Client: The target is a cupin from Lachnospiraceae.

Target sequence: MKRSETNGIDIYEYDKNSGKNFQPLIQFGDWRVAAASENGSGNGPITAMSRHMETDEVFVLLKGSCTIFAGGNGDHSADITPVEMEPLRLYNIRRGTWHARIIAPGSLILVVENRVTGDFNSETEVLERPVGSGV

Starting minibinder: NEEEVEAKLKLAKEATRKAIRSFYARGNDEAVELVESLFRAVKAVPDPKEKRKGIIELLQVIKQLQ

Computed backbone of the complex, before any changes:
């Protein structure tokens, strides 16, 4: 993304104009740091859950508000539970855990996970009934 | 049929995962990006006949890159 550099420190920022919800920012070794926003009108209900089969995924609230929907670690999502994020807390979504999120307008979360993560080692399950609502 | 193509996609997904991890371990980031992007595109194809063609092409690209 747009960056500056000062004496061995690289500075990255989320590009609000890119049109992308999820933006990888820093990658080193086996880990990746990204940021994600609502980036448009994405306050609609959750219609699908996803899980990553080869990484934990850490979320941190940087500004605004975000709800994580946790669906457990079974073969299918179940007992979908909203988790309202708070500042200064780390939310580790364990490998194989069904999840989704609603990021409010003007909000931003930090995401940390293994660098080798994508559709090839993730699963998506469409919900019979949407959950949650926009903010 | 559609069910048969989805079974082939599951096999291709596993082959893709193994290939990407191998390319990554060798430091071949270009191969990782190409193969990931191809798998994502194939997964998104709605027509079963075209998806089957995409799966074949994906596996051929993986073979050529190894």
């Amino acid at each position: 993304m747009k960056r500056s550099e000062t004496n061995g420190i690289d500075i990255y920022e989320y590009d609000k104009n890119s049109g992308k919800n999820f933006q990888p920012l820093i990658q080193f070794g086996d880990w990746r740091v990204a940021a994600a926003s609502e980036n448009g009108s994405g306050n609609g209900p959750i219609t699908a859950m996803s899980r990553h089969m080869e990484t934990d995924e850490v979320f941190v609230l940087l500004k605004g508000s975000c709800t994580i929907f946790a669906g457990g670690n079974g073969d299918h999502s179940a007992d979908i539970t909203p988790v309202e994020m708070e500042p200064l807390r780390l939310y580790n979504i364990r490998r194989g855990t069904w999840h989704a999120r609603i990021i409010a307008p003007g909000s931003l979360i930090l995401v940390v996970e293994n660098r080798v993560t994508g559709d090839f080692n993730s699963e998506t399950e469409v919900l019979e009934r949407p959950v949650g609502s926009g903010v | 049929n559609e069910e048969e193509v989805e079974a082939k996609l599951k096999l291709a997904k596993e082959a893709t995962r193994k290939a990407i991890r191998s390319f990554y371990a060798r430091g071949n980031d270009e191969a990782v990006e190409l193969v990931e992007s191809l798998f994502r595109a194939v997964k998104a194809v709605p027509d079963p006949k075209e998806k089957r063609k995409g799966i074949i092409e994906l596996l051929q690209v993986i073979k050529q890159l190894q």

Consultant: All structures and binding effects here are predicted; none is measured.

Client: Is the mutant with K to L at position 13 worse at binding than the starting design?

Consultant: Yes, it's predicted to be worse. In helix 1, the binder's K13 rests against target F120 and hydrogen-bonds to the backbone of target S122. Leucine cannot make that bond and finds no lasting contact. The binder shifts, forming some new contacts but losing the salt bridge from its R17 to target E54. The starting design remains our reference, the best so far.

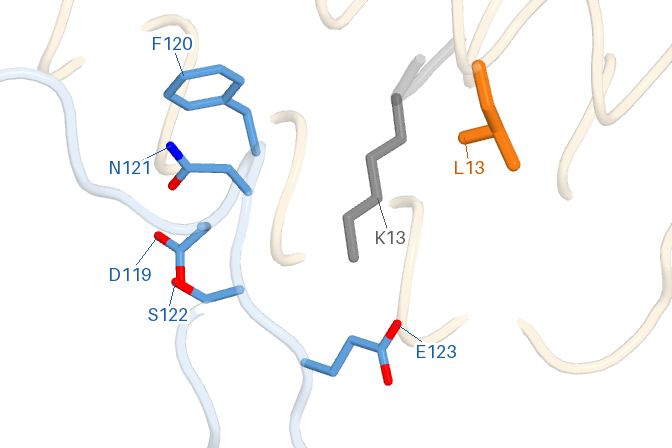
K to L at position 13, with the old side chain gray, the new one orange, and target D119 through E123 blue. In every panel, a dashed line is a polar contact in that particular model; the description keeps to bonds found in a majority of the models.

Client: How does N to D at position 28 affect the favourability of binding?

Consultant: It's essentially unaffected in the prediction. Neither side chain at this loop position steadily touches the target, so the added charge probably has little to act on. The reference stays.

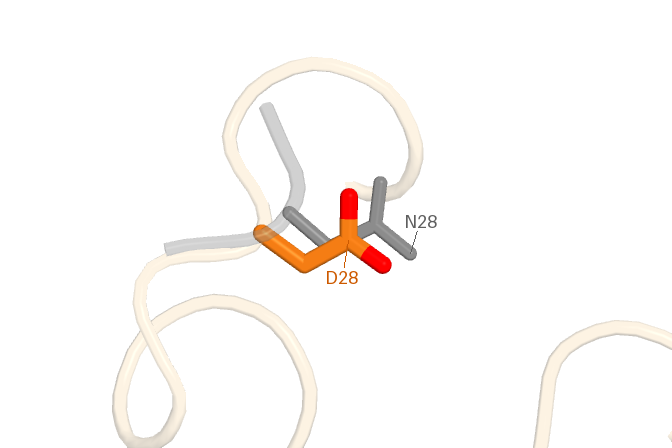
N to D at position 28, with no target residue near enough to draw.

Client: Is R to M at position 17 an upgrade over the reference?

Consultant: No, it's a large predicted downgrade. The binder's R17, in helix 1, lies against target E54, F120 and N121 and pairs its charge with E54. Methionine is long but uncharged, and the mutant has no reliable placement on the target. That suggests the polar tip matters, and arginine stays.

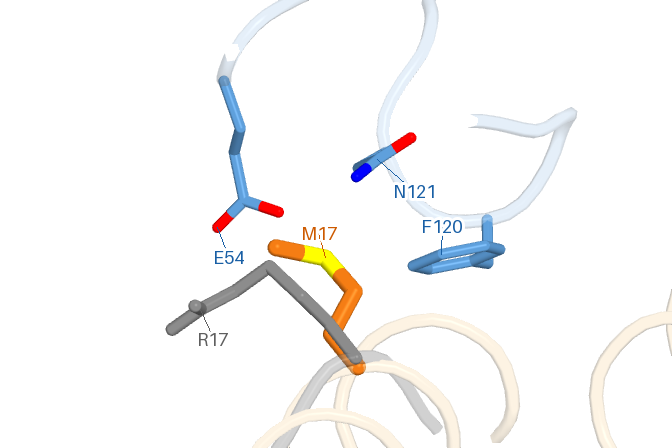
R to M at position 17, beside target E54, F120 and N121.

Client: Rate I to Y at position 20: helps, hurts, or neutral?

Consultant: It hurts predicted binding badly. The binder's I20 meets target F120 from helix 1, whereas with tyrosine no convincing complex emerges. The bulky ring may take up room that F120 needs. The reference is unchanged.

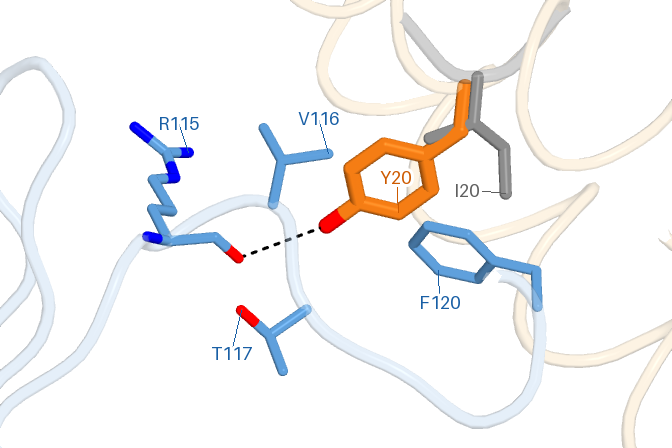
I to Y at position 20, near target R115, V116, T117 and F120.

Client: Does F to K at position 39 make binding worse?

Consultant: Yes, it's expected to be far worse, so it's dropped. From helix 2, the binder's F39 presses against target D119 and F120. With lysine, the binding arrangement becomes uncertain. A flexible, charged chain is probably a poor substitute for a broad nonpolar face beside F120, even with an aspartate nearby.

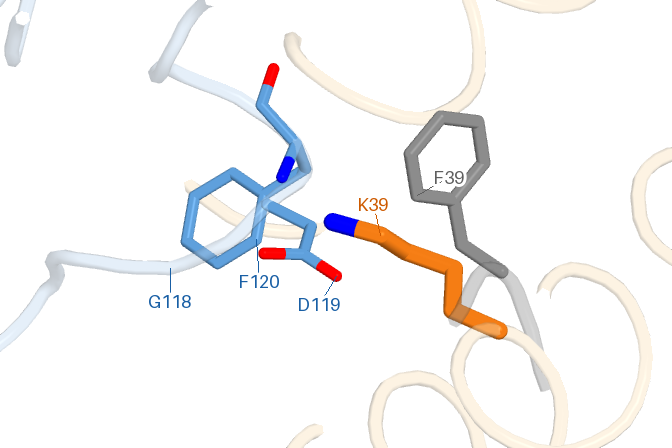
F to K at position 39, laid onto the reference pose by target G118, D119 and F120.

Client: What happens to binding with R to V at position 17, I to M at position 20 and D to Y at position 29?

Consultant: Its computed favourability drops sharply, and the reference holds. The mutant cannot be placed with confidence. It gives up two salt bridges, binder R17 to target E54 and binder D29 to target R115, and alters a contact with target F120. Losing R17 is a plausible cause, but this mutant cannot separate the three mutations.

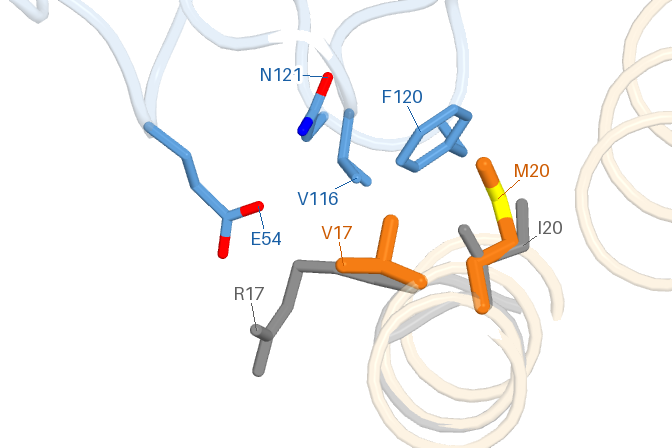
R to V at position 17 and I to M at position 20, laid onto the reference pose by target E54, V116, F120 and N121.

Client: Is D to Y at position 29 an upgrade on its own?

Consultant: No, it's a predicted sideways move, so aspartate stays. The salt bridge from this helix 2 position to target R115 gives way to a glancing contact. That bridge seems dispensable, which points toward the other two mutations in the previous mutant.

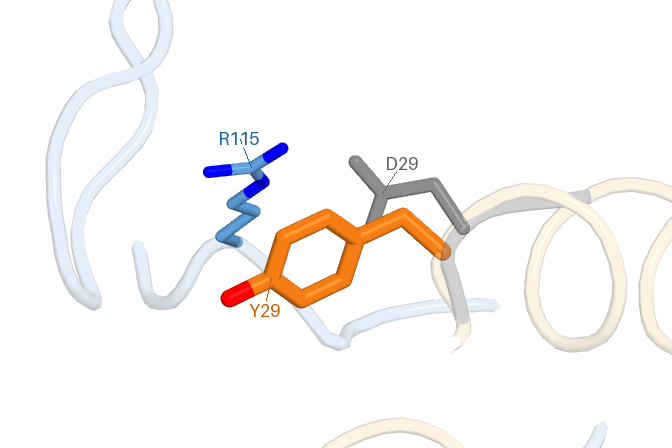
D to Y at position 29, beside target R115.

Client: How do you rate I to V at position 20, E to S at position 36 and R to K at position 40 together?

Consultant: They help predicted binding, and this mutant becomes the reference. The binder's V20 and, in helix 2, S36 still meet target F120 with smaller side chains. Its K40, also in helix 2, settles against target D119, which arginine only grazed. Less bulk may allow a closer fit, though the gain belongs to the set.

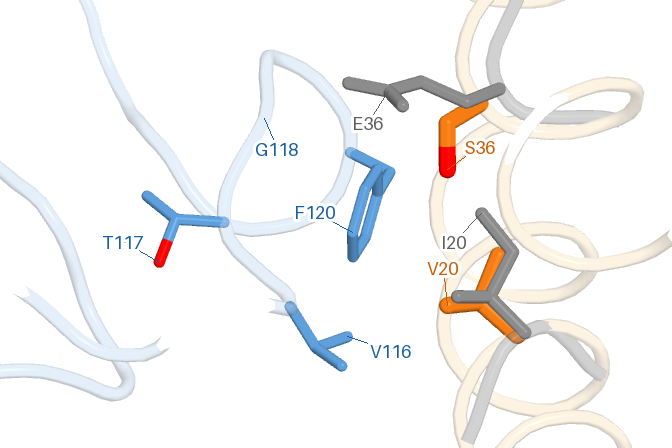
I to V at position 20 and E to S at position 36, near target V116, T117, G118 and F120.

Client: Is the mutant with V to A at position 32 worse than this reference?

Consultant: No, it's predicted to be better, and it takes over as the reference. Neither residue at this helix 2 position holds a target contact. Elsewhere, binder R17 loses touch with target N121, binder R21 loses its salt bridge to target E54, and binder Y24 loses its hydrogen bond to the backbone of target G29. The contacts don't explain the gain.

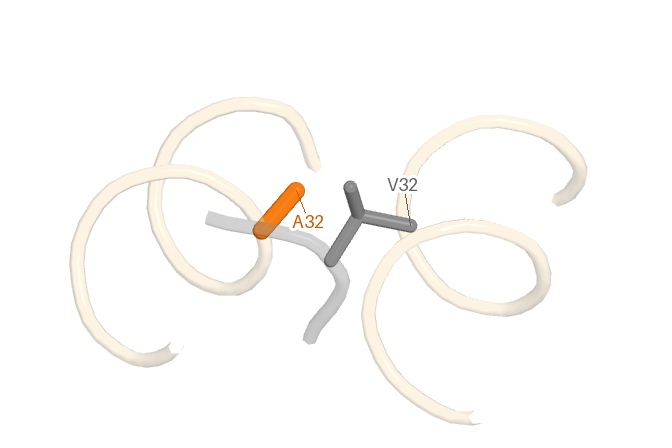
V to A at position 32, with no target residue close enough to show.

Client: How is binding affected by E to N at position 33, S to L at position 36 and K to Y at position 43?

Consultant: Its modelled favourability falls steeply, so none is kept. Along the reference's helix 2, E33 brushes target Q27, S36 sits against target F120, and K43 skims target D119 and T124. The mutant has no dependable pose. Leucine may crowd F120, but the other mutations could contribute.

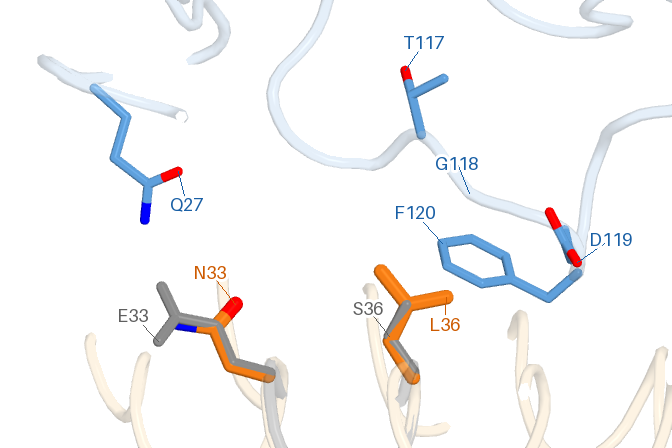
S to L at position 36 and E to N at position 33, laid onto the reference pose by target Q27 and T117 through F120.

Client: Is combining K to M at position 13, Y to Q at position 24 and S to F at position 36 an upgrade?

Consultant: No, it's a major predicted downgrade, and the reference stands. No trustworthy complex emerges. Methionine lacks the amine that binder K13 offers target S122, glutamine removes the helix 1 ring lying against target R115 and V116, and phenylalanine adds bulk beside target F120. Any of these might be responsible.

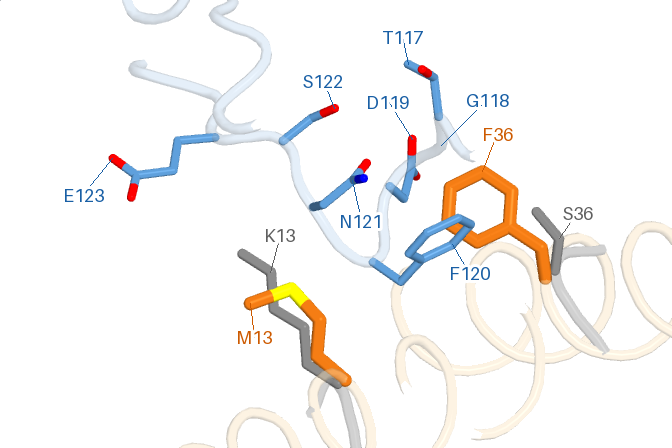
S to F at position 36 and K to M at position 13, laid onto the reference pose by target T117 through E123.

Client: Rate R to M at position 21, Y to Q at position 24 and K to Y at position 43.

Consultant: Together they hurt predicted binding severely and are dropped. Binder M21, in helix 1, keeps arginine's contact with target V116. Binder Q24 trades ring packing for hydrogen bonds to target R115, and binder Y43 has no stable partner. The binder shifts: its K13 leaves target S122 for E54, and its D29 loses target R115. New polar contacts apparently don't make up for the disrupted arrangement.

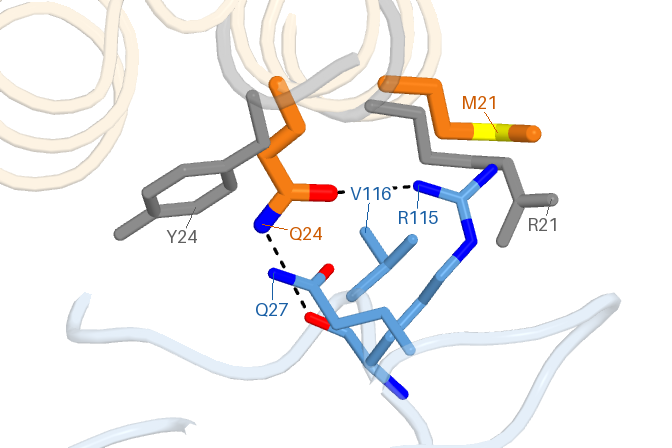
Y to Q at position 24 and R to M at position 21, with the old binder laid onto the new pose by target Q27, R115 and V116.

Client: Is binding worse with S to E at position 36 alone?

Consultant: Yes, far worse by prediction, so serine stays. The restored glutamate still touches target F120, and binder R17 regains target N121, but binder K40 comes away from target D119. This isolates serine's value in the current reference. Glutamate may be too large here, or its charge may be unwelcome near D119.

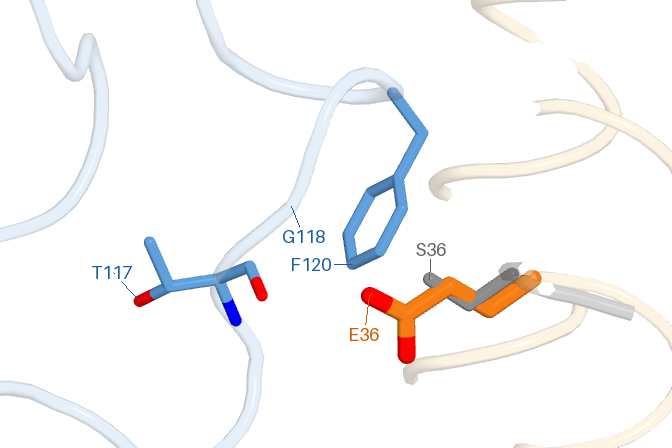
S to E at position 36, near target T117, G118 and F120.

Client: How does R to Y at position 17 change the favourability of binding?

Consultant: It goes down in the prediction, and the reference keeps arginine. Tyrosine lies against target E54, F120 and additionally N121, but replaces the salt bridge to E54 with a hydrogen bond. Alongside the methionine result, this suggests that a neutral donor only partly replaces the positive charge.

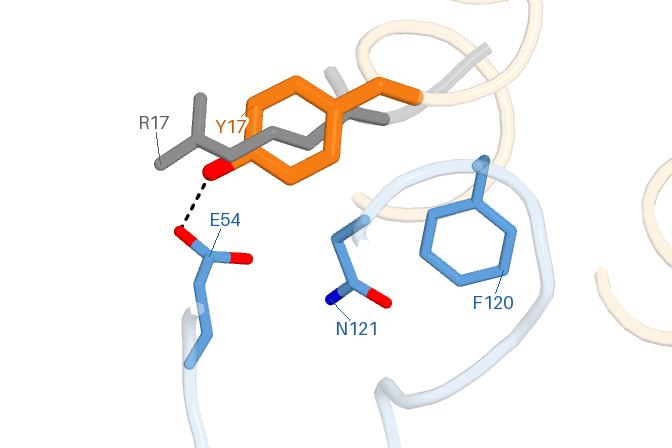
R to Y at position 17, beside target E54, F120 and N121.

Client: Do R to A at position 21, R to K at position 26 and P to L at position 48 make an upgrade?

Consultant: No, predicted binding is comparable, and the reference remains. Binder A21 only grazes target V116, while binder positions 26, in helix 1, and 48, in helix 3, make no regular contact before or after. Target R115 loses its salt bridge to binder D29 but gains a hydrogen bond to the backbone of binder Y24, so the changes may offset each other.

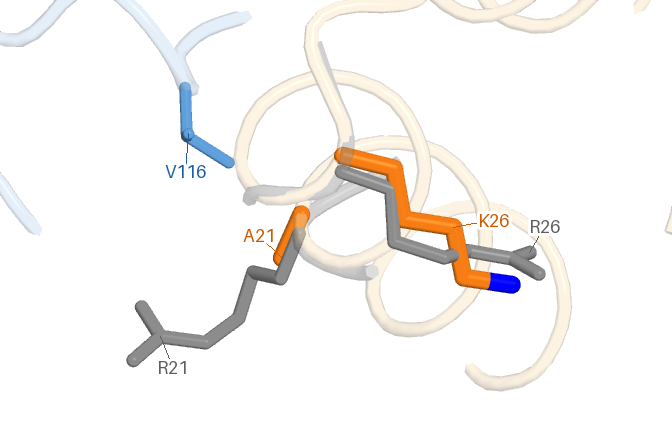
R to A at position 21 and R to K at position 26, with target V116.

Client: Do K to G at position 13, F to L at position 39 and K to A at position 43 help, hurt, or neither?

Consultant: They hurt heavily in the prediction and aren't carried forward. The mutant has no well-defined placement. The binder's K13 and F39 both flank target F120, so shrinking them probably strips away its cover, while binder K43 had only light contacts to lose. Their separate effects are unresolved.

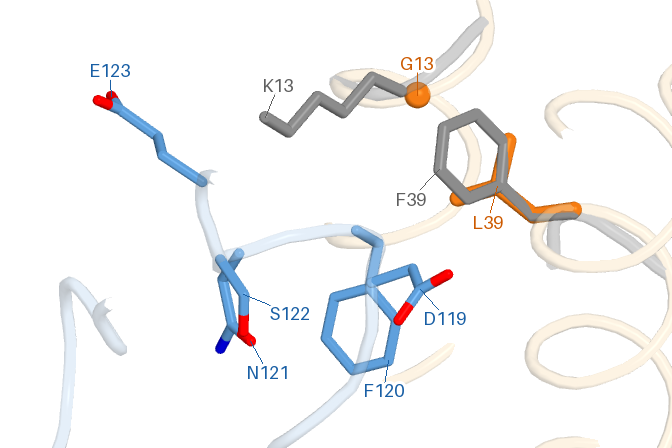
K to G at position 13 and F to L at position 39, laid onto the reference pose by target D119 through E123.

Client: Is the mutant with R to H at position 21 worse at binding?

Consultant: No, it's computed to be better and becomes the reference. Histidine preserves the contact with target V116 and adds a hydrogen bond to target E54, while binder R17 recovers target N121. The compact ring seems suited to reaching a nonpolar neighbour and an acidic one at once.

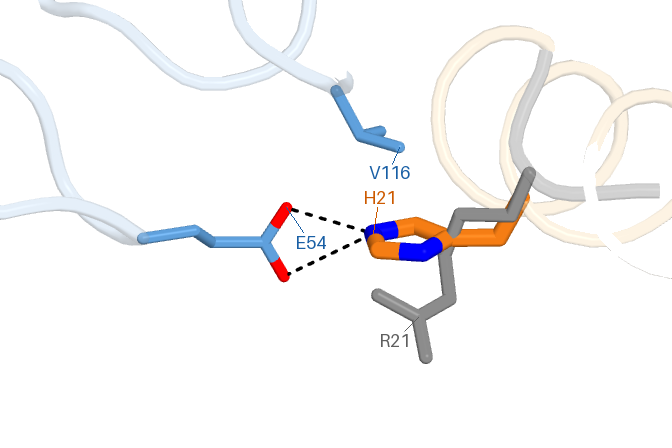
R to H at position 21, beside target E54 and V116.

Client: How does T to S at position 16 affect binding?

Consultant: Its expected favourability is about the same, so threonine stays. The binder's T16, in helix 1, leans on target F120, while serine, a methyl group smaller, hardly reaches it. That contact appears to contribute little.

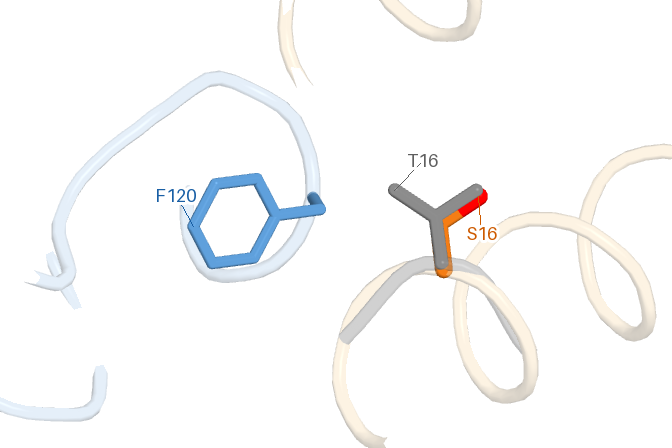
T to S at position 16, beside target F120.

Client: Which design is best overall?

Consultant: The current reference, which carries V20, H21, A32, S36 and K40. It's predicted to bind far better than the start, with a confidently modelled interface.

Final sequence: NEEEVEAKLKLAKEATRKAVHSFYARGNDEAAELVSSLFKAVKAVPDPKEKRKGIIELLQVIKQLQ

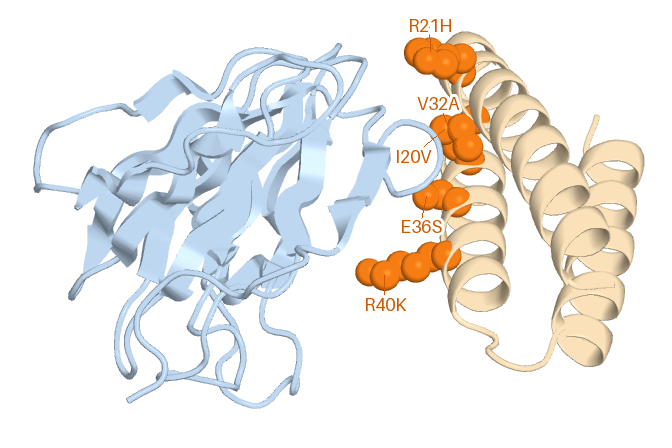
The whole final complex, with the target pale blue, the binder pale orange, and side chains that differ from the start as orange spheres.

Client: What does this target want from a binder?

Consultant: The predictions favour a snug fit around the target's loop residue F120, supplied by binder K13, T16, R17, V20, S36 and F39. Position 39 suits an aromatic ring, 20 a compact nonpolar side chain, and 36 a small one.

Around that core, they favour binder K13 bonding to the backbone of target S122, and a positive R17 with a hydrogen-bonding H21 facing target E54. Binder Y24 covers target R115 and V116, and binder K40 and K43 meet target D119, though those three positions are only mutated in combinations.

Binder positions 16, 28 and 29 tolerate the substitutions tried, and alanine is preferred at 32 without a clear reason. The predictions argue against bulk at 20 or 36, glutamate at 36, lysine at 39, and giving up the long, positive side chains at 13 and 17.